An arginine in the middle of an arginine-rich stretch of helix is the landmark of this site. The target is a polymerase beta nucleotidyltransferase domain-containing protein from unclassified Chloroflexota, possibly just one domain of it, and the binder is an antibody Fv.

The target sequence: MRDALPKLSRRRRAALRARYGLASATLFGSAARGQLGPASDIDVAVRFSGPPKLRDLLDLERELEDAFDRDVDIVLQDSVKPRLRREIERSGVPLLP

The starting antibody: VH: EVKLEESGGGLVQPGGSMKLSCATSGFDFYFNNMDWVRQSPEKGLEWVAEILNDGDSSATYYAESVKGRFTISRDDSKRRVYLQMNTLRAEDTGIYYCTGDPVGREWFEYWGQGTLVTVSA VL: DVVMTQTPLSLPVSLGNQASISCRSSQSFDPGNGDKVLHWYLQKPGQSPKLLIYKTSTRASGVPDRFSGSGSGTDFTLKISRVEAEDLGVYFCSQVYDDPYTFGSGTKLEIK

Structure prediction before any mutation:
Amino acid sequence: MRDALPKLSRRRRAALRARYGLASATLFGSAARGQLGPASDIDVAVRFSGPPKLRDLLDLERELEDAFDRDVDIVLQDSVKPRLRREIERSGVPLLP
Amino acid sequence: EVKLEESGGGLVQPGGSMKLSCATSGFDFYFNNMDWVRQSPEKGLEWVAEILNDGDSSATYYAESVKGRFTISRDDSKRRVYLQMNTLRAEDTGIYYCTGDPVGREWFEYWGQGTLVTVSA
Amino acid sequence: DVVMTQTPLSLPVSLGNQASISCRSSQSFDPGNGDKVLHWYLQKPGQSPKLLIYKTSTRASGVPDRFSGSGSGTDFTLKISRVEAEDLGVYFCSQVYDDPYTFGSGTKLEIK
């Protein structure tokens, strides 16, 4: 059984932009393919409008975990290896449309 | 202590205009979502409008029944939210509540006492 | 729009007895893990609505433990284990996840 794709409410999307300067957030991996099992983590690639602090990354991860009620793994989209970056760009599902 | 206080309601004829105000205190106004919700015997509770802080500017959203006629706005320096209501109709009659909540919450956390708007000839 | 259907619309109850109120949504709220977008409000006579239960089952601050919420999918329930006079009023369910935000029609709790 495939789970529905994770999504964020309008209020949550606005909060993420306002609090963190979040420019984009993109699902990738099993969540983006609709193959998220009950215990699976959600993988999210992010970009910020400016350089983030480590505290901001930890707080963002926690806020996304609250929104989705499961573990979330965040990567910086511009810092991943090129093969993963291309996967995110081709097959990722935007959370902040 | 969080306080929300609506004002500006009253009697108005169809086609008229009215501006509601909501004075707020006791929370970080800049980061809160602010909404108007109305209540009538016919329709019960009905969400009307929302203003959000989305980082760069305030985004506004409206129920379809009021879109194009109502405008929500905010004045951060005065910690106030407004609802400009134009081209009023009888079905806009009701008690209008201002609601506020911390950014990102998905419920209506704080409610004012309401202000009555009556639209009749 | 997500329509929230409450039953019953009027619920007469004797003090000390249990009350149960149903809310059914016209579609499931599935942000990847279901059910945590349904909330309950109590409007006491002459007052504005006040948050009672959020995220389906979490009591708001100051709400007694005789109030409980449950449910999943499209079916949600508010229970009051021992009704007291201060519990009288109209109970509303709501969602603030899908646009437009919507409320149930309300359930008026009355003393028999």
């Amino acid at each position: 059984m495939r789970d529905a794709l994770p999504k964020l409410s309008r209020r949550r999307r606005a909060a993420l932009r306002a609090r963190y300067g979040l420019a984009s957030a993109t699902l990738f991996g099993s969540a983006a393919r609709g193959q998220l099992g009950p215990a699976s983590d959600i993988d999210v690639a992010v970009r910020f409008s400016g350089p983030p602090k480590l505290r901001d990354l930890l707080d963002l991860e926690r806020e996304l975990e609250d929104a989705f009620d499961r573990d979330v793994d965040i990567v910086l989209q511009d810092s991943v290896k090129p093969r993963l970056r291309r996967e995110i760009e081709r097959s990722g599902v935007p959370l902040l449309p | 202590e969080v306080k929300l206080e609506e004002s500006g309601g009253g009697l108005v004829q169809p086609g008229g205009s009215m501006k509601l105000s909501c004075a707020t205190s006791g929370f970080d106004f800049y980061f809160n979502n602010m909404d108007w919700v109305r209540q009538s015997p016919e329709k019960g509770l009905e969400w009307v409008a929302e203003i959000l802080n989305d980082g760069d500017s305030s985004a506004t959203y409206y129920a379809e029944s009021v879109k194009g006629r109502f405008t929500i706005s905010r004045d951060d320096s005065k910690r106030r939210v407004y609802l400009q209501m134009n081209t009023l109709r009888a079905e806009d009659t009701g008690i209008y509540y201002c609601t506020g909540d911390p950014v990102g919450r998905e419920w209506f956390e704080y409610w004012g006492q309401g202000t009555l708007v009556t639209v009749s000839a | 729009d997500v329509v929230m259907t409450q039953t019953p619309l009027s619920l007469p109850v004797s003090l000390g007895n249990q009350a149960s109120i149903s809310c059914r949504s016209s579609q499931s709220f599935d942000p990847g893990n279901g059910d945590k977008v349904l909330h309950w409000y109590l409007q006491k006579p002459g007052q504005s609505p006040k948050l009672l239960i959020y995220k389906t089952s979490t009591r708001a601050s100051g709400v007694p433990d005789r109030f409980s919420g449950s449910g999943s999918g499209t079916d949600f329930t508010l229970k009051i284990s021992r009704v007291e006079a201060e519990d009288l009023g109209v109970y509303f369910c709501s969602q603030v996840y899908d646009d437009p935000y919507t409320f149930g029609s309300g359930t008026k709790l009355e003393i028999k």

All structures and binding effects here are computed, not measured, and may be mistaken. Antibody residues are marked HC (heavy chain) or LC (light chain) and numbered sequentially along each chain. Unmarked residues, such as that arginine, Arg11, belong to the target. Each step makes its replacements in the reference, the best design so far, and is compared with it.

What does HC p.Val103Met do in CDR-H3, where the valine rests against Ala15 and shares a backbone hydrogen bond with Arg19? It is expected to reduce affinity sharply, and the starting design remains the reference. The variant cannot be placed reliably on the target, so its contacts are unknown. A long, flexible methionine may fit this helix surface less well than a compact valine.

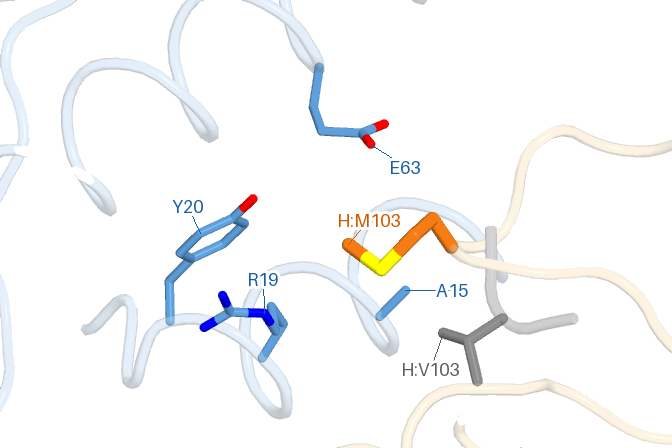
HC p.Val103Met is shown near Ala15 and Arg19, with the old side chain gray, the new one orange and target residues blue. Here and below, any dashes link polar atoms that lie close in one sampled model; the text counts only contacts that most of the models share.

HC Asp101, in CDR-H3, forms a salt bridge with Arg11, while LC Tyr97, in CDR-L3, lies against Lys7 and Ser9 and hydrogen-bonds to the Lys7 backbone. How does HC p.Asp101Glu + LC p.Tyr97His fare? The pair comes out far behind in the prediction and is dropped. No dependable binding geometry emerges. The longer acid could be misplaced, or the smaller ring could lose its reach, but the two effects cannot be separated.

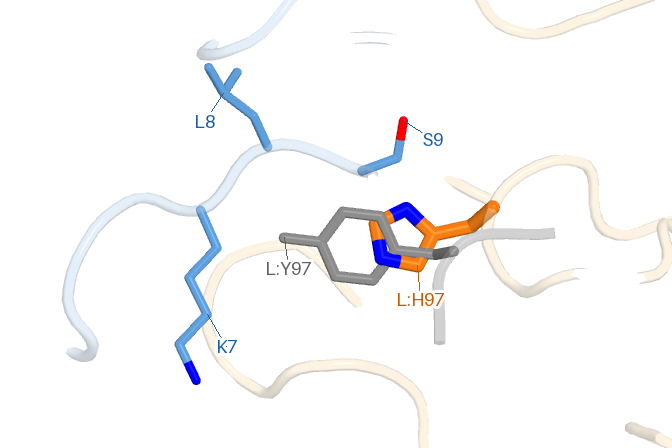
LC p.Tyr97His is shown with Lys7, Leu8 and Ser9.

What follows from HC p.Glu50Gln, at a CDR-H2 glutamate that forms salt bridges with Arg10 and Arg11? A large reduction in affinity is expected, so the glutamate stays. The modelled complex is too uncertain to read. Since glutamine has nearly the same shape but no charge, the negative charge beside these arginines is probably what matters.

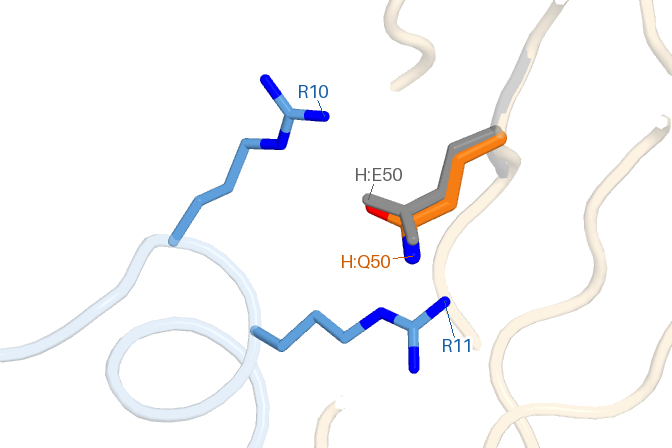
HC p.Glu50Gln, overlaid on the earlier design's pose, is shown with Arg10 and Arg11.

How does HC p.Asp35Glu + LC p.Tyr97Asn compare, given that the CDR-H1 aspartate pairs with Arg11 and the tyrosine meets Lys7 and Ser9? It comes out behind in the prediction and is not kept. Its position on the target is unresolved. Glutamate preserves the charge but adds length, and asparagine gives up the aromatic surface; either change, or both, could be responsible.

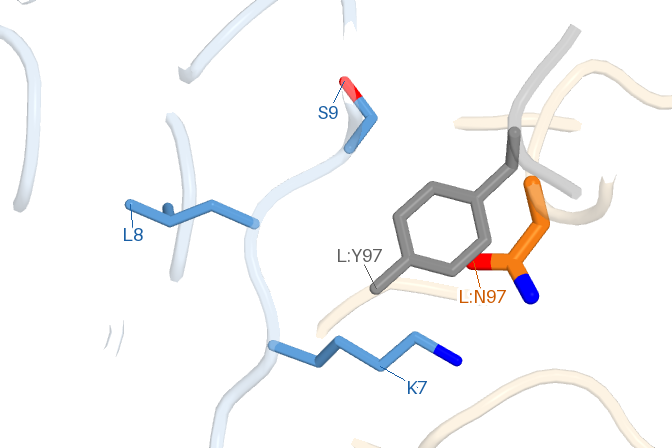
LC p.Tyr97Asn is shown beside Lys7, Leu8 and Ser9.

In CDR-L3, LC Tyr101 lies along Arg10 and hydrogen-bonds to it, while LC Tyr97 covers Lys7 and Ser9. What happens with LC p.Tyr97Asn + LC p.Tyr101Gln? This is expected to reduce affinity greatly, and both tyrosines are retained. There is no trustworthy arrangement to inspect. Small amides can still hydrogen-bond, but may be poor substitutes for rings that support long basic side chains. Each replacement's share is unknown.

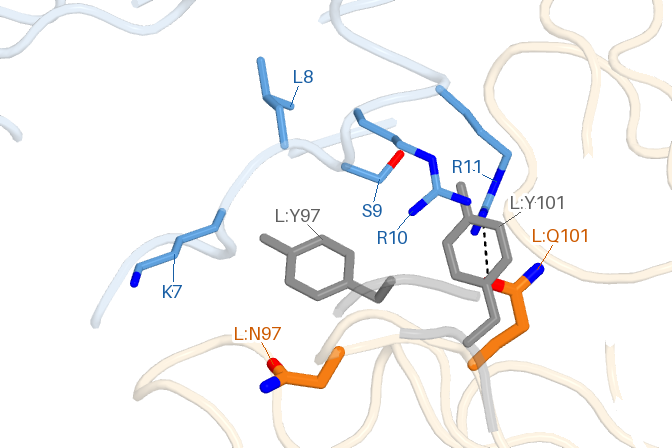
LC p.Tyr97Asn + LC p.Tyr101Gln is shown with the target segment from Lys7 to Arg11.

What about HC p.Asp35Tyr, at the CDR-H1 salt bridge to Arg11? The design falls far behind in the prediction, leaving the reference as it is. It settles into no convincing orientation. Tyrosine removes the negative charge and adds considerable bulk, and both plausibly disturb the space around Arg11.

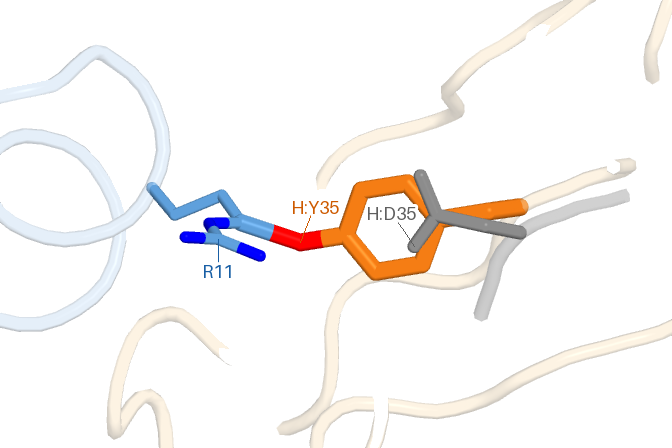
HC p.Asp35Tyr is shown next to Arg11.

LC Gly32, in CDR-L1, makes no lasting contact with the target. What is the effect of LC p.Gly32Phe? It is expected to enhance affinity, and the variant becomes the reference. The new ring nestles among Leu5, Pro6, Leu36, Phe68 and Arg70, and neighbouring LC Asn33 now touches Ala67. The likely benefit is that a side chain covers a mostly hydrophobic patch that glycine leaves open.

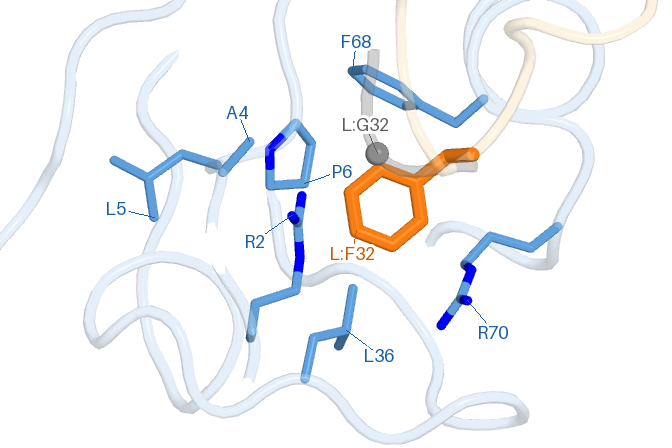
LC p.Gly32Phe is shown among Leu5, Pro6, Leu36, Phe68 and Arg70.

How does HC p.Asp101Leu affect the design, at the CDR-H3 aspartate that pairs with Arg11? Affinity is expected to be much reduced, and the replacement is discarded. The calculation gives no reliable complex. Leucine branches much as aspartate does, but it is somewhat bulkier and cannot accept hydrogen bonds, which probably makes it a poor neighbour for the charged tip of arginine.

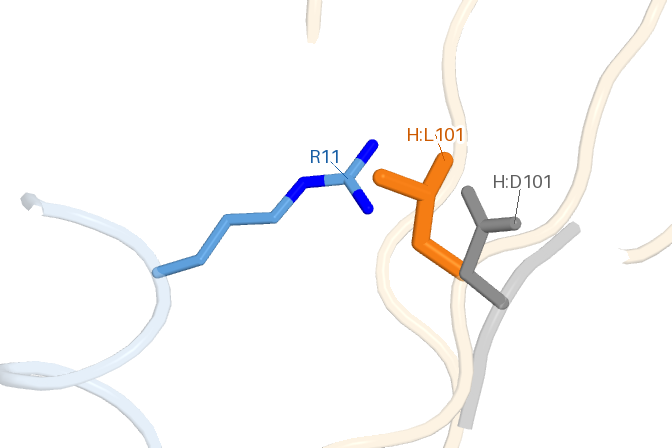
HC p.Asp101Leu, superimposed on the earlier design's pose, is shown with Arg11.

In the current reference, HC Asn33 of CDR-H1 only grazes Arg11, and HC Ser57 of CDR-H2 has no consistent partner on the target. Where does HC p.Asn33Ala + HC p.Ser57Arg land? It comes out ahead in the prediction, and both replacements are carried forward. The alanine sits against Arg11, while the new antibody arginine makes no stable contact. A small nonpolar group may let Arg11 settle more snugly, but neither replacement is tested alone, so neither can take the credit.

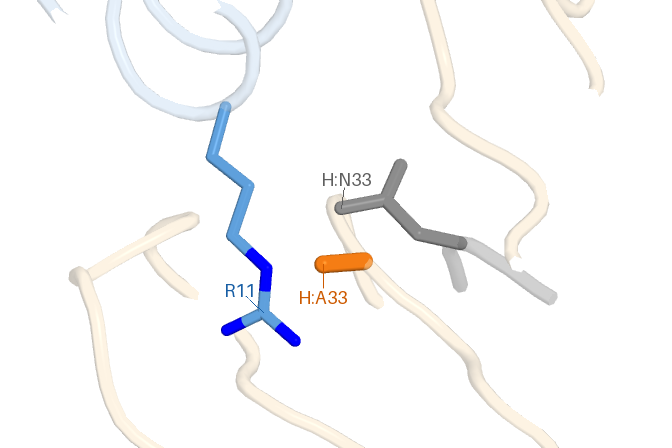
HC p.Asn33Ala is shown beside Arg11.

What does LC p.Phe32Val do where the ring now meets Leu5, Pro6, Leu36 and Phe68? Affinity is expected to stay about the same, and the reference keeps its phenylalanine. Valine still reaches Pro6 and Phe68, though not the leucines. Taken with the comparison to glycine, this suggests that covering that part of the patch supplies much of the benefit and that an aromatic ring is optional.

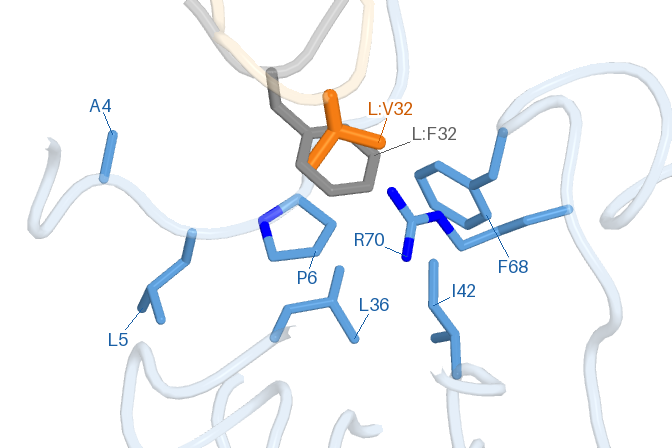
LC p.Phe32Val is shown with Leu5, Pro6, Leu36 and Phe68.

HC Glu106, in CDR-H3, touches and hydrogen-bonds to Ser9 and forms a salt bridge with Arg12. How does HC p.Glu106His turn out? It comes out roughly level in the prediction and is not adopted. Histidine keeps the hydrogen bond to Ser9, while LC Asp35 takes over the pairing with Arg12. Elsewhere, HC Glu50 rests against Arg11 and LC Gly34 bonds backbone to backbone with Ala67, but LC Pro31 loses Ala4, LC Phe32 loses Leu5, and LC Lys36 loses its salt bridge to Asp69. These exchanges may cancel out.

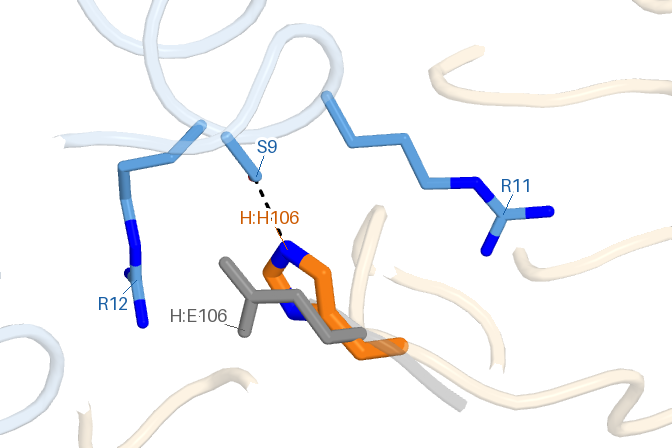
HC p.Glu106His is shown with Ser9, Arg11 and Arg12.

What comes of HC p.Trp107Gln, at a CDR-H3 residue that shares a backbone hydrogen bond with Arg11? Little change in affinity is expected, and tryptophan stays in the reference. Glutamine makes the same bond. Because that contact runs through the backbone, the large indole side chain apparently adds little to this interface.

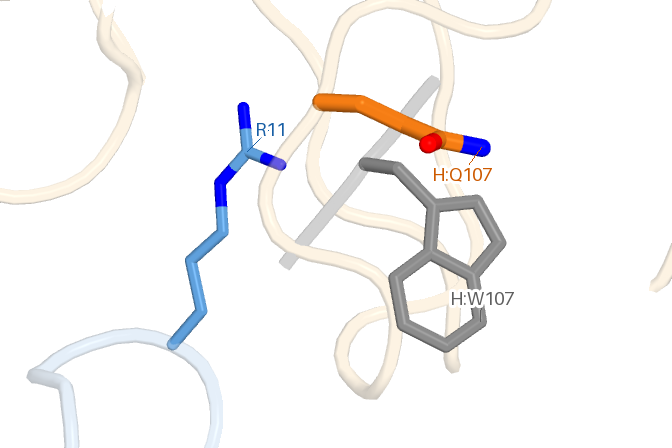
HC p.Trp107Gln is shown near Arg11.

How does HC p.Leu52Ile compare, where the CDR-H2 leucine lies across Arg10, Arg11 and Ala14? The two designs come out about even in the prediction, so the reference stands. Isoleucine keeps to the arginines but loses Ala14, and LC Phe32 picks up Ala4. Either hydrophobic isomer seems able to cover the nonpolar stems of these arginines.

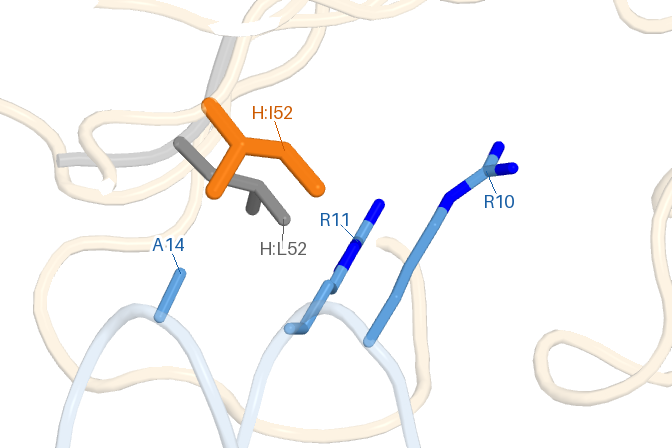
HC p.Leu52Ile is shown against Arg10, Arg11 and Ala14.

HC Ala33 sits against Arg11. What does HC p.Ala33Pro bring to this CDR-H1 position? It is expected to leave affinity essentially unchanged, and alanine is retained. Proline touches Arg11 too. Both residues are compact and nonpolar, and the loop seems to accommodate proline's more restricted backbone.

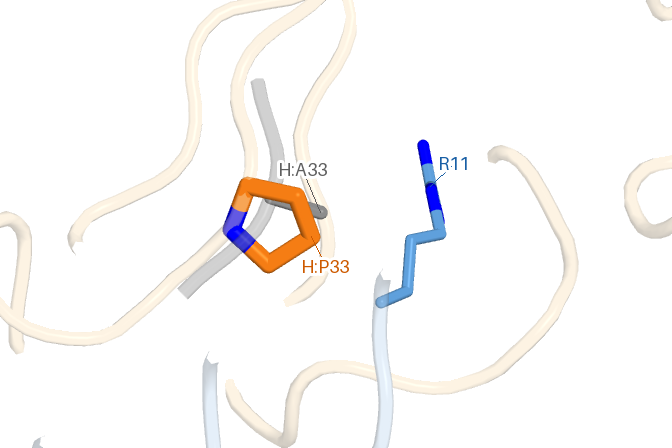
HC p.Ala33Pro is shown next to Arg11.

What is the result of HC p.Leu52Ile + LC p.Tyr101Arg, given that the leucine covers Arg10, Arg11 and Ala14 and the tyrosine flanks and hydrogen-bonds to Arg10? The combination comes out far behind in the prediction and is set aside. Isoleucine keeps the leucine's contacts, but the new arginine presses against Arg11, bringing positive charge close to both it and Arg10. HC Trp107 loses its backbone bond to Arg11, LC Pro31 loses Ala4 and LC Phe32 loses Leu5; new contacts of HC Glu50 with Arg11 and LC Asp30 with Ala4 do not compensate. Since the isoleucine alone makes little difference, LC p.Tyr101Arg is the probable cause, through charge repulsion and the loss of the ring.

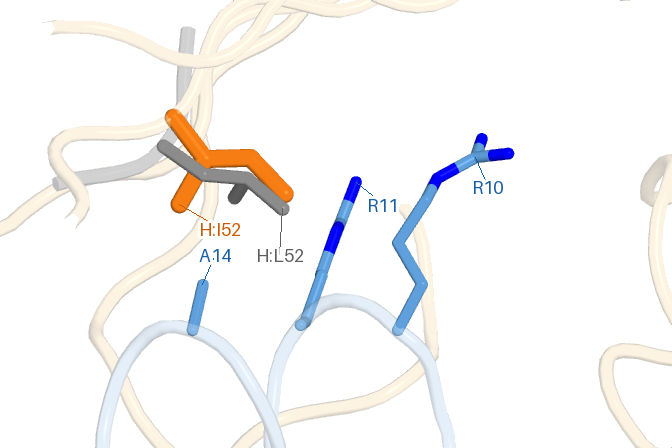
HC p.Leu52Ile is shown with Arg10, Arg11 and Ala14.

How does HC p.Trp107Asp fare at the position whose link to Arg11 is a backbone hydrogen bond? Affinity is expected to be much as before, and the replacement is not taken up. The backbone bond persists, and aspartate forms no salt bridge with the target. With tryptophan, glutamine and aspartate all performing alike, the path of the loop probably matters more here than the side chain.

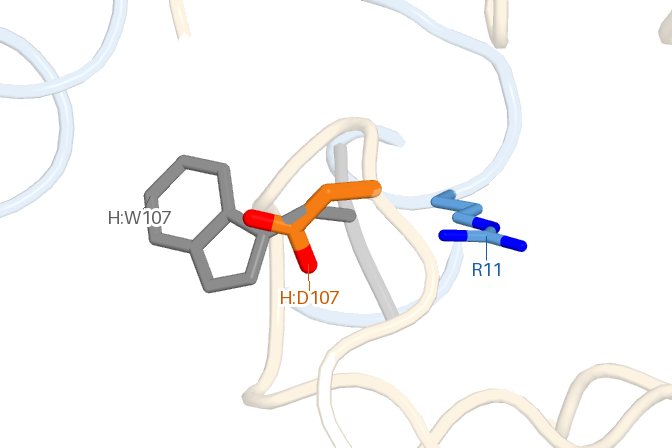
HC p.Trp107Asp is shown near Arg11.

HC Asp101 makes only marginal contact with Arg11 in the present reference. What happens with HC p.Asp101Asn? It comes out about level in the prediction, and aspartate stays. Asparagine lies against Arg11, while LC Phe32 loses touch with Leu5. Set beside the leucine result, this suggests that a short polar side chain matters more than charge at this position, although the two are tested on different references.

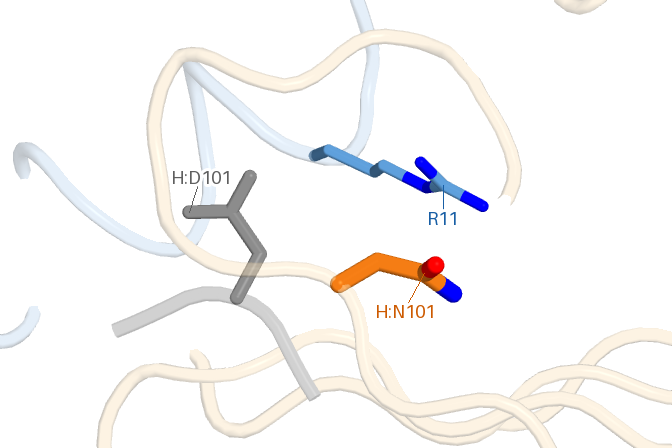
HC p.Asp101Asn is shown beside Arg11.

What does HC p.Asn53Ile do in CDR-H2, where the asparagine just brushes Ala14 and Ala18? It is expected to enhance affinity, and the variant becomes the reference. Isoleucine itself only skims Ala14, but LC Tyr97 regains contact with Lys7 and LC Asp98 its salt bridge to that lysine, both features of the starting design. The local contacts do not explain the gain; a small shift in the loop or in the seating of the antibody is one possibility.

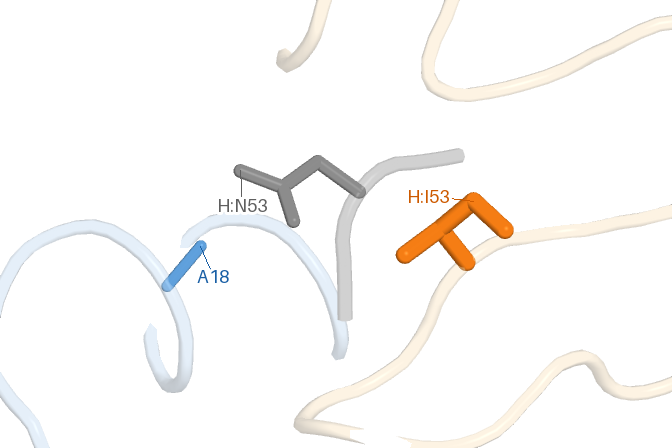
HC p.Asn53Ile is shown near Ala18.

The best design overall therefore carries HC p.Asn33Ala + HC p.Asn53Ile + HC p.Ser57Arg + LC p.Gly32Phe. It comes out far ahead of the starting antibody in the prediction, with moderate confidence in its modelled interface.

Its sequence: VH: EVKLEESGGGLVQPGGSMKLSCATSGFDFYFNAMDWVRQSPEKGLEWVAEILIDGDRSATYYAESVKGRFTISRDDSKRRVYLQMNTLRAEDTGIYYCTGDPVGREWFEYWGQGTLVTVSA VL: DVVMTQTPLSLPVSLGNQASISCRSSQSFDPFNGDKVLHWYLQKPGQSPKLLIYKTSTRASGVPDRFSGSGSGTDFTLKISRVEAEDLGVYFCSQVYDDPYTFGSGTKLEIK

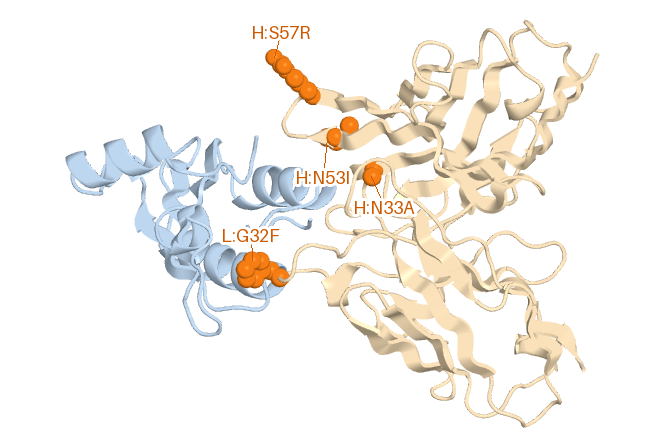
The whole final complex is shown with the target pale blue, the antibody pale orange and the side chains that differ from the start as orange spheres.

The predictions favor a binder that surrounds Arg10 and Arg11 with acidic and polar groups: glutamate at HC position 50, aspartate at HC position 35, and aspartate or asparagine at HC position 101. They also favor nonpolar support along the helix, with alanine or proline at HC position 33, leucine or isoleucine at HC position 52 and valine at HC position 103. The tyrosines at LC positions 97 and 101, beside Lys7 and Arg10, look worth keeping, though neither is replaced on its own.

Beyond the helix, the predictions favor a hydrophobic side chain at LC position 32, phenylalanine or valine, against Pro6 and Phe68. Isoleucine is preferred to asparagine at HC position 53, for unclear reasons. The best design also pairs LC Asp98 with Lys7, LC Asp99 with Arg10, HC Asp54 with Arg17, and LC Lys36 and LC Lys55 with the acidic area around Asp66 and Asp69, but no step tests these directly. HC position 106 accepts histidine, and HC position 107 tolerates very different side chains.

The changes to avoid, by these predictions, are neutralizing HC Glu50, putting bulky or hydrophobic residues in place of the aspartates around Arg11, lengthening HC Val103 to methionine, and bringing a positive charge up against Arg10 and Arg11.